# Mutating a minibinder against an HTH domain-containing protein

Our target is an HTH domain-containing protein from Micrococcales.

Target sequence: MPKGLIEETLTAISGVVRDADSAVSATEVATTLELSRVTVRRYLEHLVKTKQAVKQPRYGTPGRPEYEYRWV

Starting minibinder: DDEEEKQIIREKLRIARNLLRFVVRRVRRNGRRRSRKVRRLIDQLRQLLARIRERGFEDPEAREEIRRIERELRRLQ

Folding the sequences together gives this model.
């Protein structure tokens, strides 16, 4: 567990990402769990670093594209 | 400090409640058939609650909230 991350929060975020039928954004996970987007992104990037998830640009939404995350 | 520990436990329980709400929505969307993913979520939430219980065993408000969440989880099984 990297420093600054809480195991319970990682479990909750992982569960939501793993359960999803399609890739999810940090905003979607944050809304679901009532966490800040900054907090959620920190955990999602950890999952990417440890190869439990992949991130990809999300296209087709108005404004600046944001990343979406999918469980491997 | 006892007050600091209670705040940490309260924050963890808030995360557990939010995950429970997500699980309830998923069970309701899936009807009677639970996917492997939903079962995994339930198991993960149980493990999360067990860890919180270890930290909050001397806080009666925390213990009561954990019991309530566990009871709701049993109804989903």
């Amino acid at each position: 567990m990297p420093k600054g991350l809480i195991e319970e929060t990682l479990t909750a975020i992982s569960g939501v990402v793993r359960d999803a039928d399609s890739a999810v954004s940090a905003t979607e996970v944050a809304t679901t769990l009532e966490l800040s987007r900054v907090t959620v992104r920190r955990y999602l990037e950890h999952l990417v670093k440890t190869k439990q998830a992949v991130k990809q640009p999300r296209y087709g939404t108005p404004g600046r594209p944001e990343y979406e995350y999918r469980w491997v | 400090d006892d007050e600091e520990e209670k705040q940490i436990i309260r924050e963890k329980l808030r995360i557990a409640r939010n995950l429970l709400r997500f699980v309830v929505r998923r069970v309701r969307r899936n009807g009677r058939r639970r996917s492997r993913k939903v079962r995994r979520l339930i198991d993960q939430l149980r493990q999360l609650l067990a860890r919180i219980r270890e930290r909050g065993f001397e806080d009666p408000e925390a213990r009561e909230e954990i019991r309530r969440i566990e009871r709701e989880l049993r109804r989903l099984q």

Every structure and every effect on binding that we discuss is a computed prediction, and none is a laboratory measurement.

## Trial 1

We begin with R51Q, in the binder's second helix. The arginine forms a salt bridge with the target's E7 and a hydrogen bond to its T11.

Predicted binding is sharply reduced, so we keep the starting design. The glutamine hydrogen-bonds to E7 and rests against E7 and E8, but the salt bridge and the bond to T11 are gone, and binder L48 also loses T11. In this setting, giving up both the charge pair and the hold on T11 seems costly.

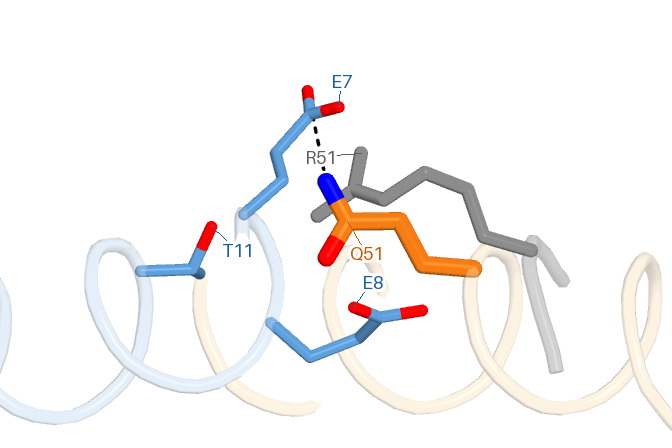
R51Q beside target E7, E8 and T11, with the old side chain gray, the new one orange and target residues blue. Each close-up shows one of several predicted models, with close polar atoms joined by dashes; the description keeps to bonds found in a majority of the models.

## Trial 2

Next comes R26M/R40F/L41P/L48S. On the target, R26 pairs with D19, R40 lies against the like-charged R18, L41 covers G15 and D19, and L48 touches E8 and T11.

The predicted effect is strongly negative, and the model cannot place the binder reliably. Proline within a helix is an obvious suspect, though a salt bridge and a leucine's bulk are removed at the same time.

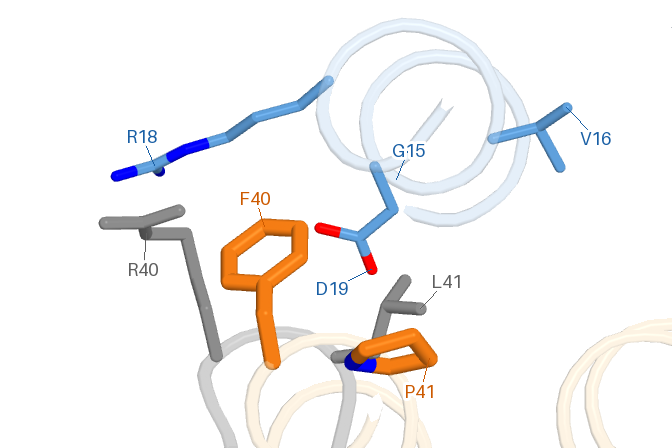
R40F and L41P near target G15, V16, R18 and D19.

## Trial 3

With I15E/N18I/L19E/F22L we move to the first helix. I15 touches the target's T9, N18 hydrogen-bonds to the backbone of its L33, L19 meets A12, and F22 lies across V16, D19 and T32.

This set is predicted to destabilize the complex severely, and no dependable arrangement emerges. Putting glutamates on a largely nonpolar face probably hurts, since burying a charge means stripping away its water.

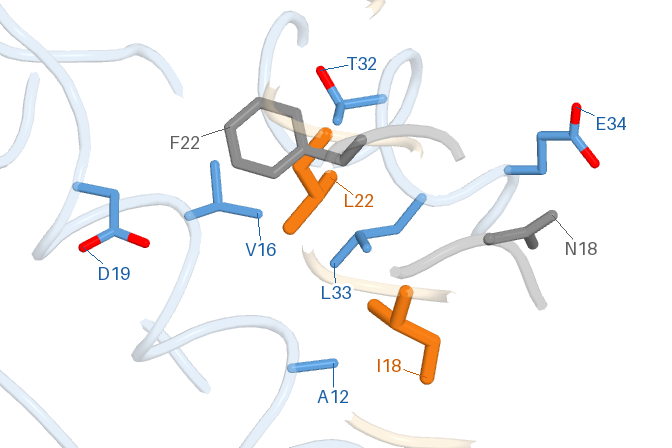
F22L and N18I with target A12, V16, D19, T32, L33 and E34.

## Trial 4

L19A/R21K/Q44E/L48F involves both helices. L19 sits against the target's A12, R21 pairs with its E34, Q44 touches T11, and L48 meets E8 and T11.

By the score, the variant is far inferior, and its position on the target is uncertain. Shrinking one leucine while enlarging another may spoil the fit, but we cannot separate the mutations.

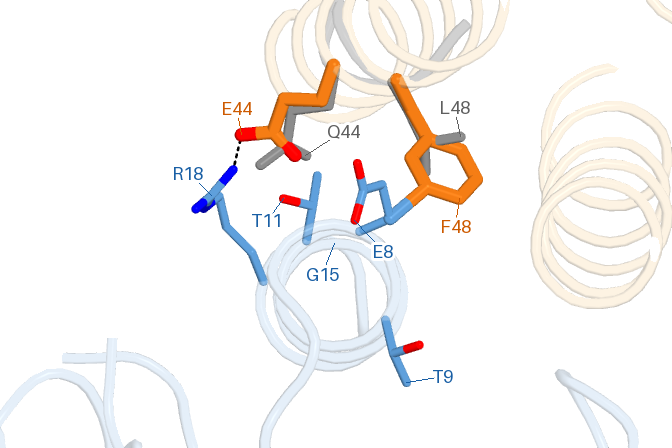
Q44E and L48F near target E8, T9, T11, G15 and R18.

## Trial 5

Now consider L41R/R51H. The leucine lies over the target's G15 and D19, while the arginine engages its E7 and T11.

The pair is predicted to be very damaging, leaving no trustworthy model of the complex. Glycine offers a flat patch of helix, which plausibly suits leucine better than a long, charged arginine. Histidine may also be too short to take over the work of R51.

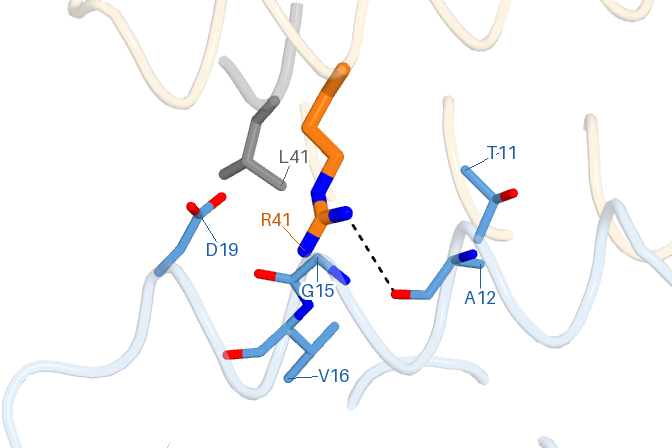
L41R with target T11, A12, G15, V16 and D19.

## Trial 6

In R26K/K37E/R51I/I52R, we change R26, K37 and R51, which form salt bridges with the target's D19, D21 and E7, respectively. K37 also bonds to the backbone of A20, and I52 only grazes E8.

Predicted binding is greatly reduced. K26 pairs with D21, E37 ends up near the negative D19, and neither I51 nor R52 keeps a lasting contact. Repulsion and the loss of polar partners probably both contribute.

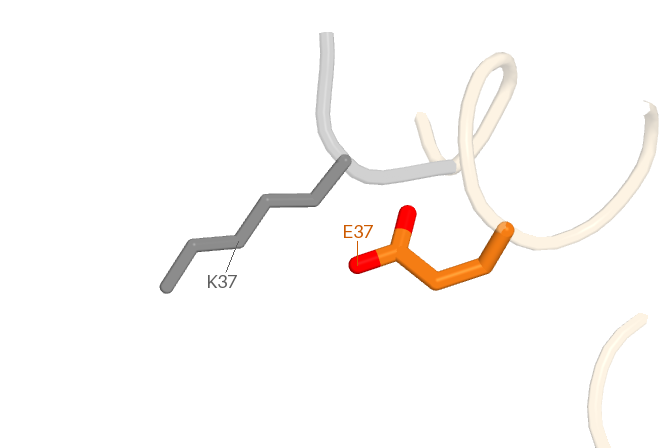
K37E, with the old binder overlaid on the new pose and no target residue near enough to draw.

## Trial 7

K12H/R26K alters two basic residues in the first helix. K12 pairs with the target's E8, and R26 with its D19.

The predicted effect is heavily negative, with no reliable placement of the binder. Histidine is mostly uncharged, and lysine lacks arginine's broad hydrogen-bonding head, so both acidic sites may be served less well. The starting design remains our reference.

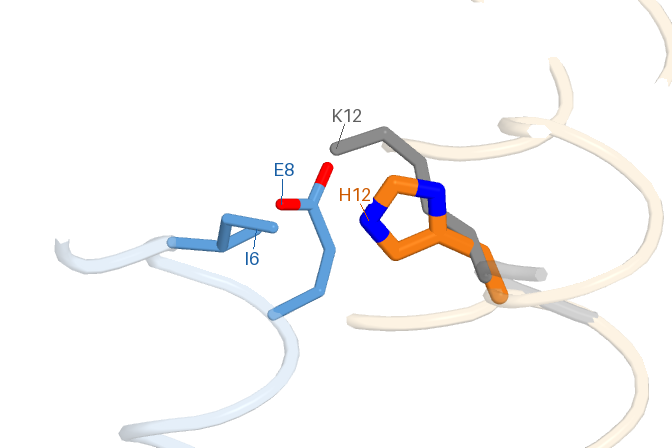
K12H beside target I6 and E8.

## Trial 8

F22Y adds a hydroxyl to the ring that lies across the target's V16, D19 and T32.

The mutation is predicted to be advantageous, and this becomes the best design so far. Tyrosine keeps the ring's contacts and adds a hydrogen bond to D19. That bond is a plausible source of the gain here, although its value may depend on the rest of the interface.

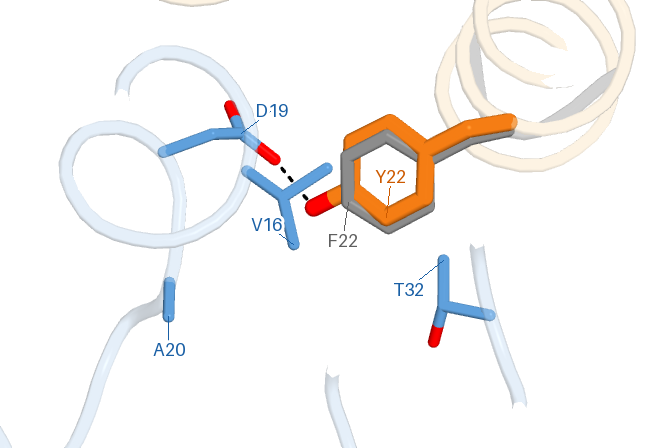
F22Y with target V16, D19, A20 and T32.

## Trial 9

From that design we try R14K/R21Y/R26L/R40Y. R14 bonds to the backbone of the target's E34, R21 pairs with the E34 side chain, R26 pairs with D19, and R40 sits against R18.

The variant is far inferior by the score, and the model settles on no convincing complex. Tyrosine and leucine cannot replace the salt bridges to E34 and D19, which likely accounts for part of the loss.

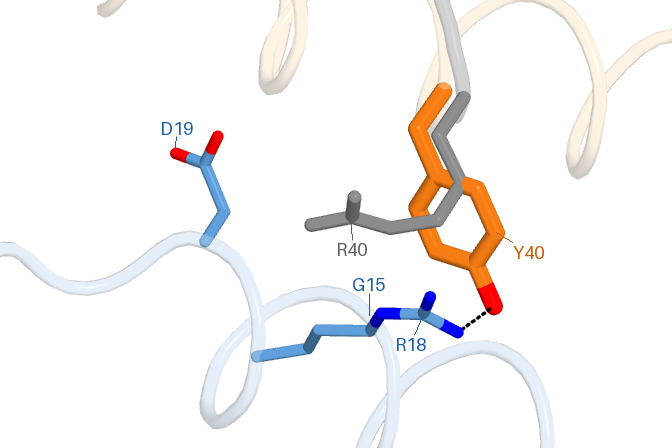
R40Y near target G15, R18 and D19.

## Trial 10

E11H/Q44T takes one position from each helix. E11 has no persistent partner, and Q44 now only brushes the target's T11, S14 and G15.

Predicted binding is improved, and we carry both mutations forward. T44 hydrogen-bonds to the target's R18, while H11 lightly touches I6, T9 and L35. Binder K12 also gains contact with I6, and N18 with E34. The new bond could help, as could removing a negative charge near an acidic surface.

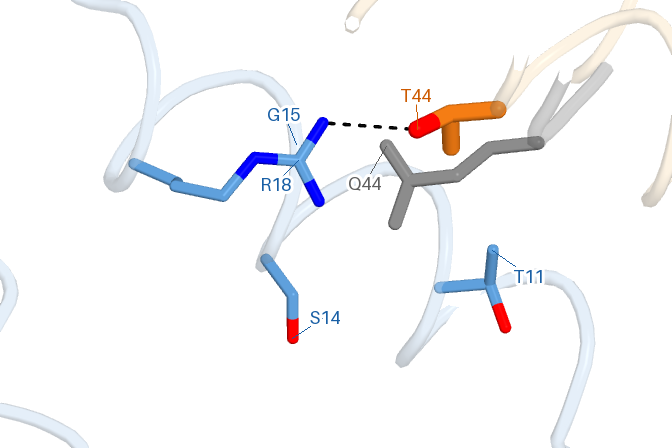
Q44T with target T11, S14, G15 and R18.

## Trial 11

We turn to R26W/K37L/R40S/I52V. At this stage R26 and K37 both pair with the target's D21 and bond to the nearby backbone. R40 pairs with D19 while lying close to R18, and I52 skims E8.

These mutations are predicted to destabilize the complex greatly, and the binder has no well-defined position. The likely reason is that so much positive charge is withdrawn at once from the acidic loop around D19 and D21.

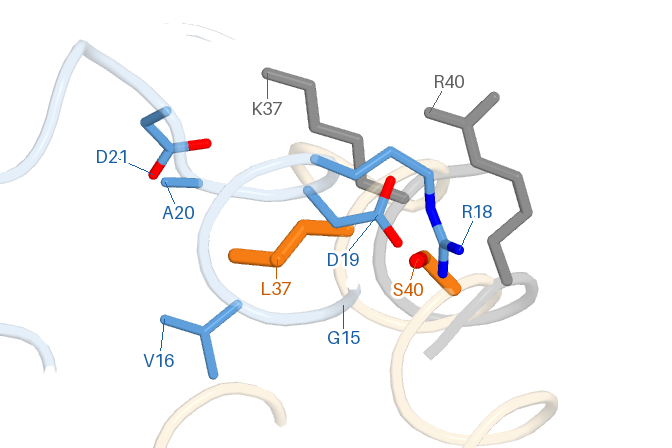
K37L and R40S, with the variant overlaid on the earlier pose, near target G15, V16, R18, D19, A20 and D21.

## Trial 12

I15H replaces a first-helix isoleucine that now leans on the target's L35.

This lone mutation is predicted to be highly damaging. Histidine still touches L35 and even hydrogen-bonds to T9, but binder K12 loses the target's I6, and binder L19 loses A12. The polar ring apparently disturbs the surrounding packing by more than its hydrogen bond repays.

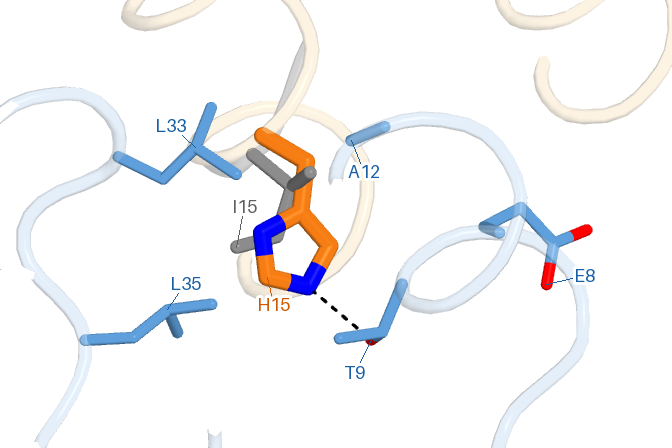
I15H among target E8, T9, A12, L33 and L35.

## Trial 13

Our next combination is K12N/L13I/R40S/R51Q. K12 touches the target's I6 and pairs with E8, while L13 has no regular contact. R40 pairs with D19 beside the like-charged R18, and R51 engages E7, E8 and T11.

The result is superior by the score and becomes the best design so far. N12 hydrogen-bonds to the target's E8, S40 to R18, and Q51 to E7 and T11, while I13 still has no partner. Elsewhere, binder H11 gains a bond to T9, R21 bonds to the backbone of T32, and Q47 reaches T11.

Notice that R51Q alone was predicted to be very damaging in trial 1. Here the glutamine keeps the bond to T11, and serine removes a likely repulsion with R18. Context evidently matters, and we cannot credit any single mutation.

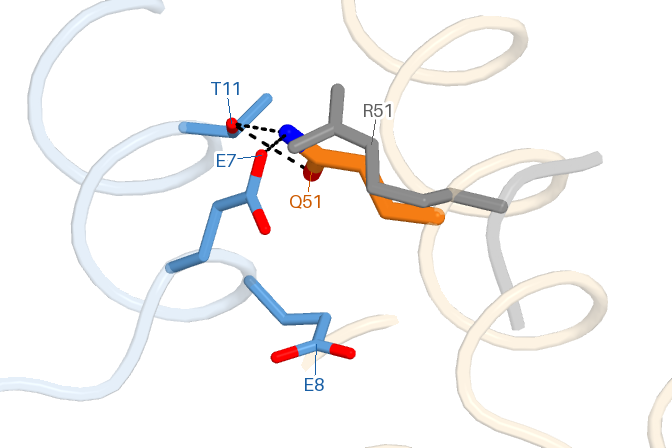
R51Q beside target E7, E8 and T11.

## Trial 14

Building on this, we test I15E/R21E/K37E/R55H. I15 meets the target's L35, while R21, K37 and R55 form salt bridges with its E34, D21 and E8, respectively.

Predicted binding is drastically reduced, and the model finds no credible way to seat the binder. The charge reversals at 21 and 37 would set acid against acid, so repulsion is a reasonable explanation.

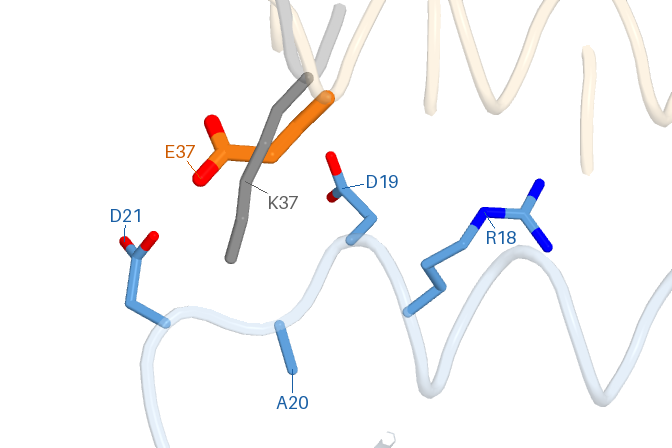
K37E, with the variant overlaid on the earlier pose, near target R18, D19, A20 and D21.

## Trial 15

L19A/Q51D shortens two side chains. L19 fits against the target's A12 and L33, and Q51 hydrogen-bonds to its E7 and T11.

The predicted effect is negative, so neither is kept. A19 only just reaches L33, and D51 grazes E8 and T11. Binder S40 also loses its bond to R18, and Q47 leaves T11. Both replacements look too short, and aspartate brings negative charge toward the target's glutamates.

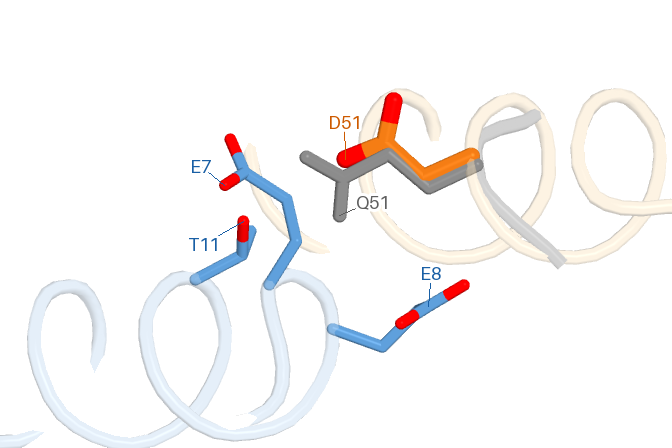
Q51D near target E7, E8 and T11.

## Trial 16

Y22F/R25W pairs two first-helix mutations. Y22 covers the target's V16, D19 and T32 and hydrogen-bonds to D19, whereas R25 makes no consistent contact.

Predicted binding is essentially unchanged, and the best design so far stands. F22 keeps the packing without the hydrogen bond, W25 finds no partner, and binder T44 picks up the target's G15. The hydroxyl may matter less in this background than in trial 8, or the second mutation may offset its loss.

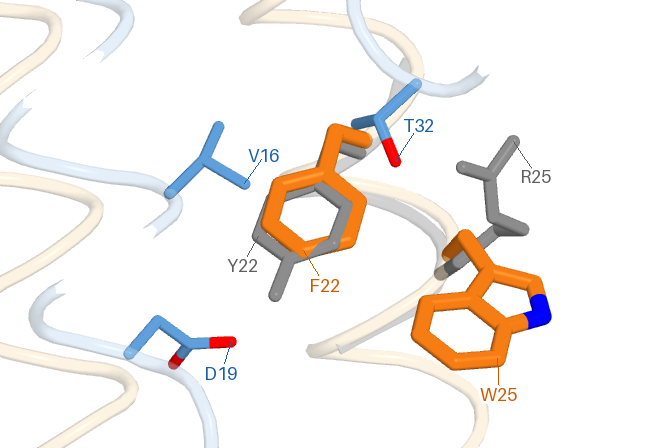
Y22F and R25W with target V16, D19 and T32.

## Trial 17

N12W/R14W introduces large rings into the first helix. N12 hydrogen-bonds to the target's E8, and R14 to the backbone of its E34.

The pair is predicted to destabilize the complex substantially. W12 rests against I6 and E8, and W14 against E34, but both hydrogen bonds disappear, along with the one from binder H11 to T9. Bulk seems a poor substitute for polar contacts here.

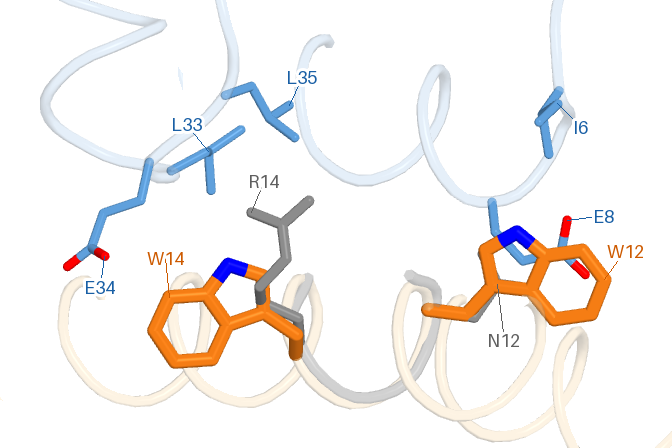
N12W and R14W with target I6, E8, L33, E34 and L35.

## Trial 18

In Y22W/S40E/T44N/Q51R, we again alter hydrogen-bonding residues. Y22 bonds to the target's D19, S40 and T44 to its R18, and Q51 to E7 and T11.

The variant is inferior by the score and is not kept. W22 retains the packing but loses its bond, E40 sits near the negative D19, and N44 touches G15. R51 pairs with E7 and bonds to T11, binder R26 shifts from D19 to D21, and R21 lets go of T32. Losing the bonds to R18 and crowding acids together probably outweigh the restored salt bridge.

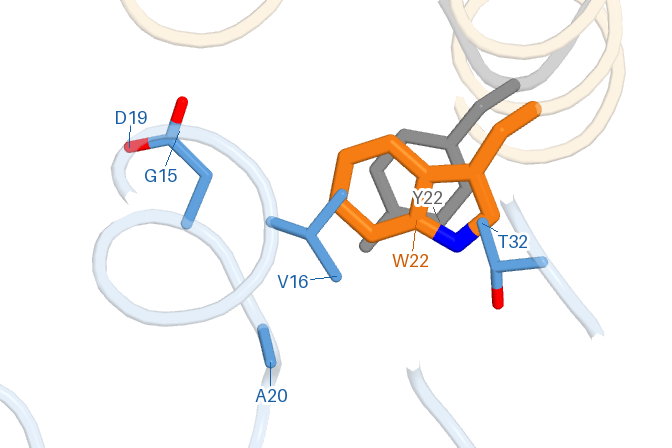
Y22W with target G15, V16, D19, A20 and T32.

## What this target wants from a binder

The best design overall comes from trial 13 and carries E11H/K12N/L13I/F22Y/R40S/Q44T/R51Q. It is far superior to the start by the score, and its interface is predicted with confidence.

Final sequence: DDEEEKQIIRHNIRIARNLLRYVVRRVRRNGRRRSRKVRSLIDTLRQLLAQIRERGFEDPEAREEIRRIERELRRLQ

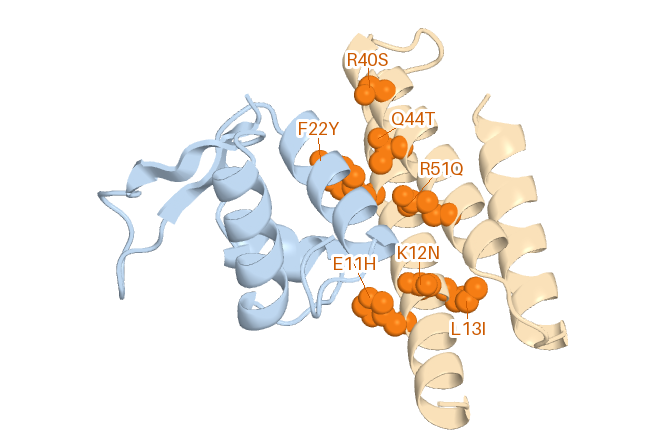
The final complex, with the target pale blue, the binder pale orange and side chains that differ from the start as orange spheres.

The predictions favor a nonpolar center. Binder I15 meets the target's L35, L19 meets A12 and L33, L41 covers G15, and L48 lies against E8. Position 22 suits tyrosine or phenylalanine, spread over the target's V16, D19 and T32.

Around that center, they favor basic binder residues facing the target's acids: R21 at E34, R26 at D19, K37 at D21 and R55 at E8. Binder R14 and N18 hold the backbone of the target's E34 and L33. Small hydroxyl side chains at 40 and 44 suit the target's R18, while H11, N12 and Q51 hydrogen-bond to its T9, E8, and E7 and T11, respectively. Glutamine at 51 is favored only in company with other mutations.

The predictions argue against acidic side chains facing the target's acids, polar or undersized residues in the center, and bulky rings at 12 and 14. Most of that evidence comes from combined mutations, so it speaks more firmly about these patterns than about any one position.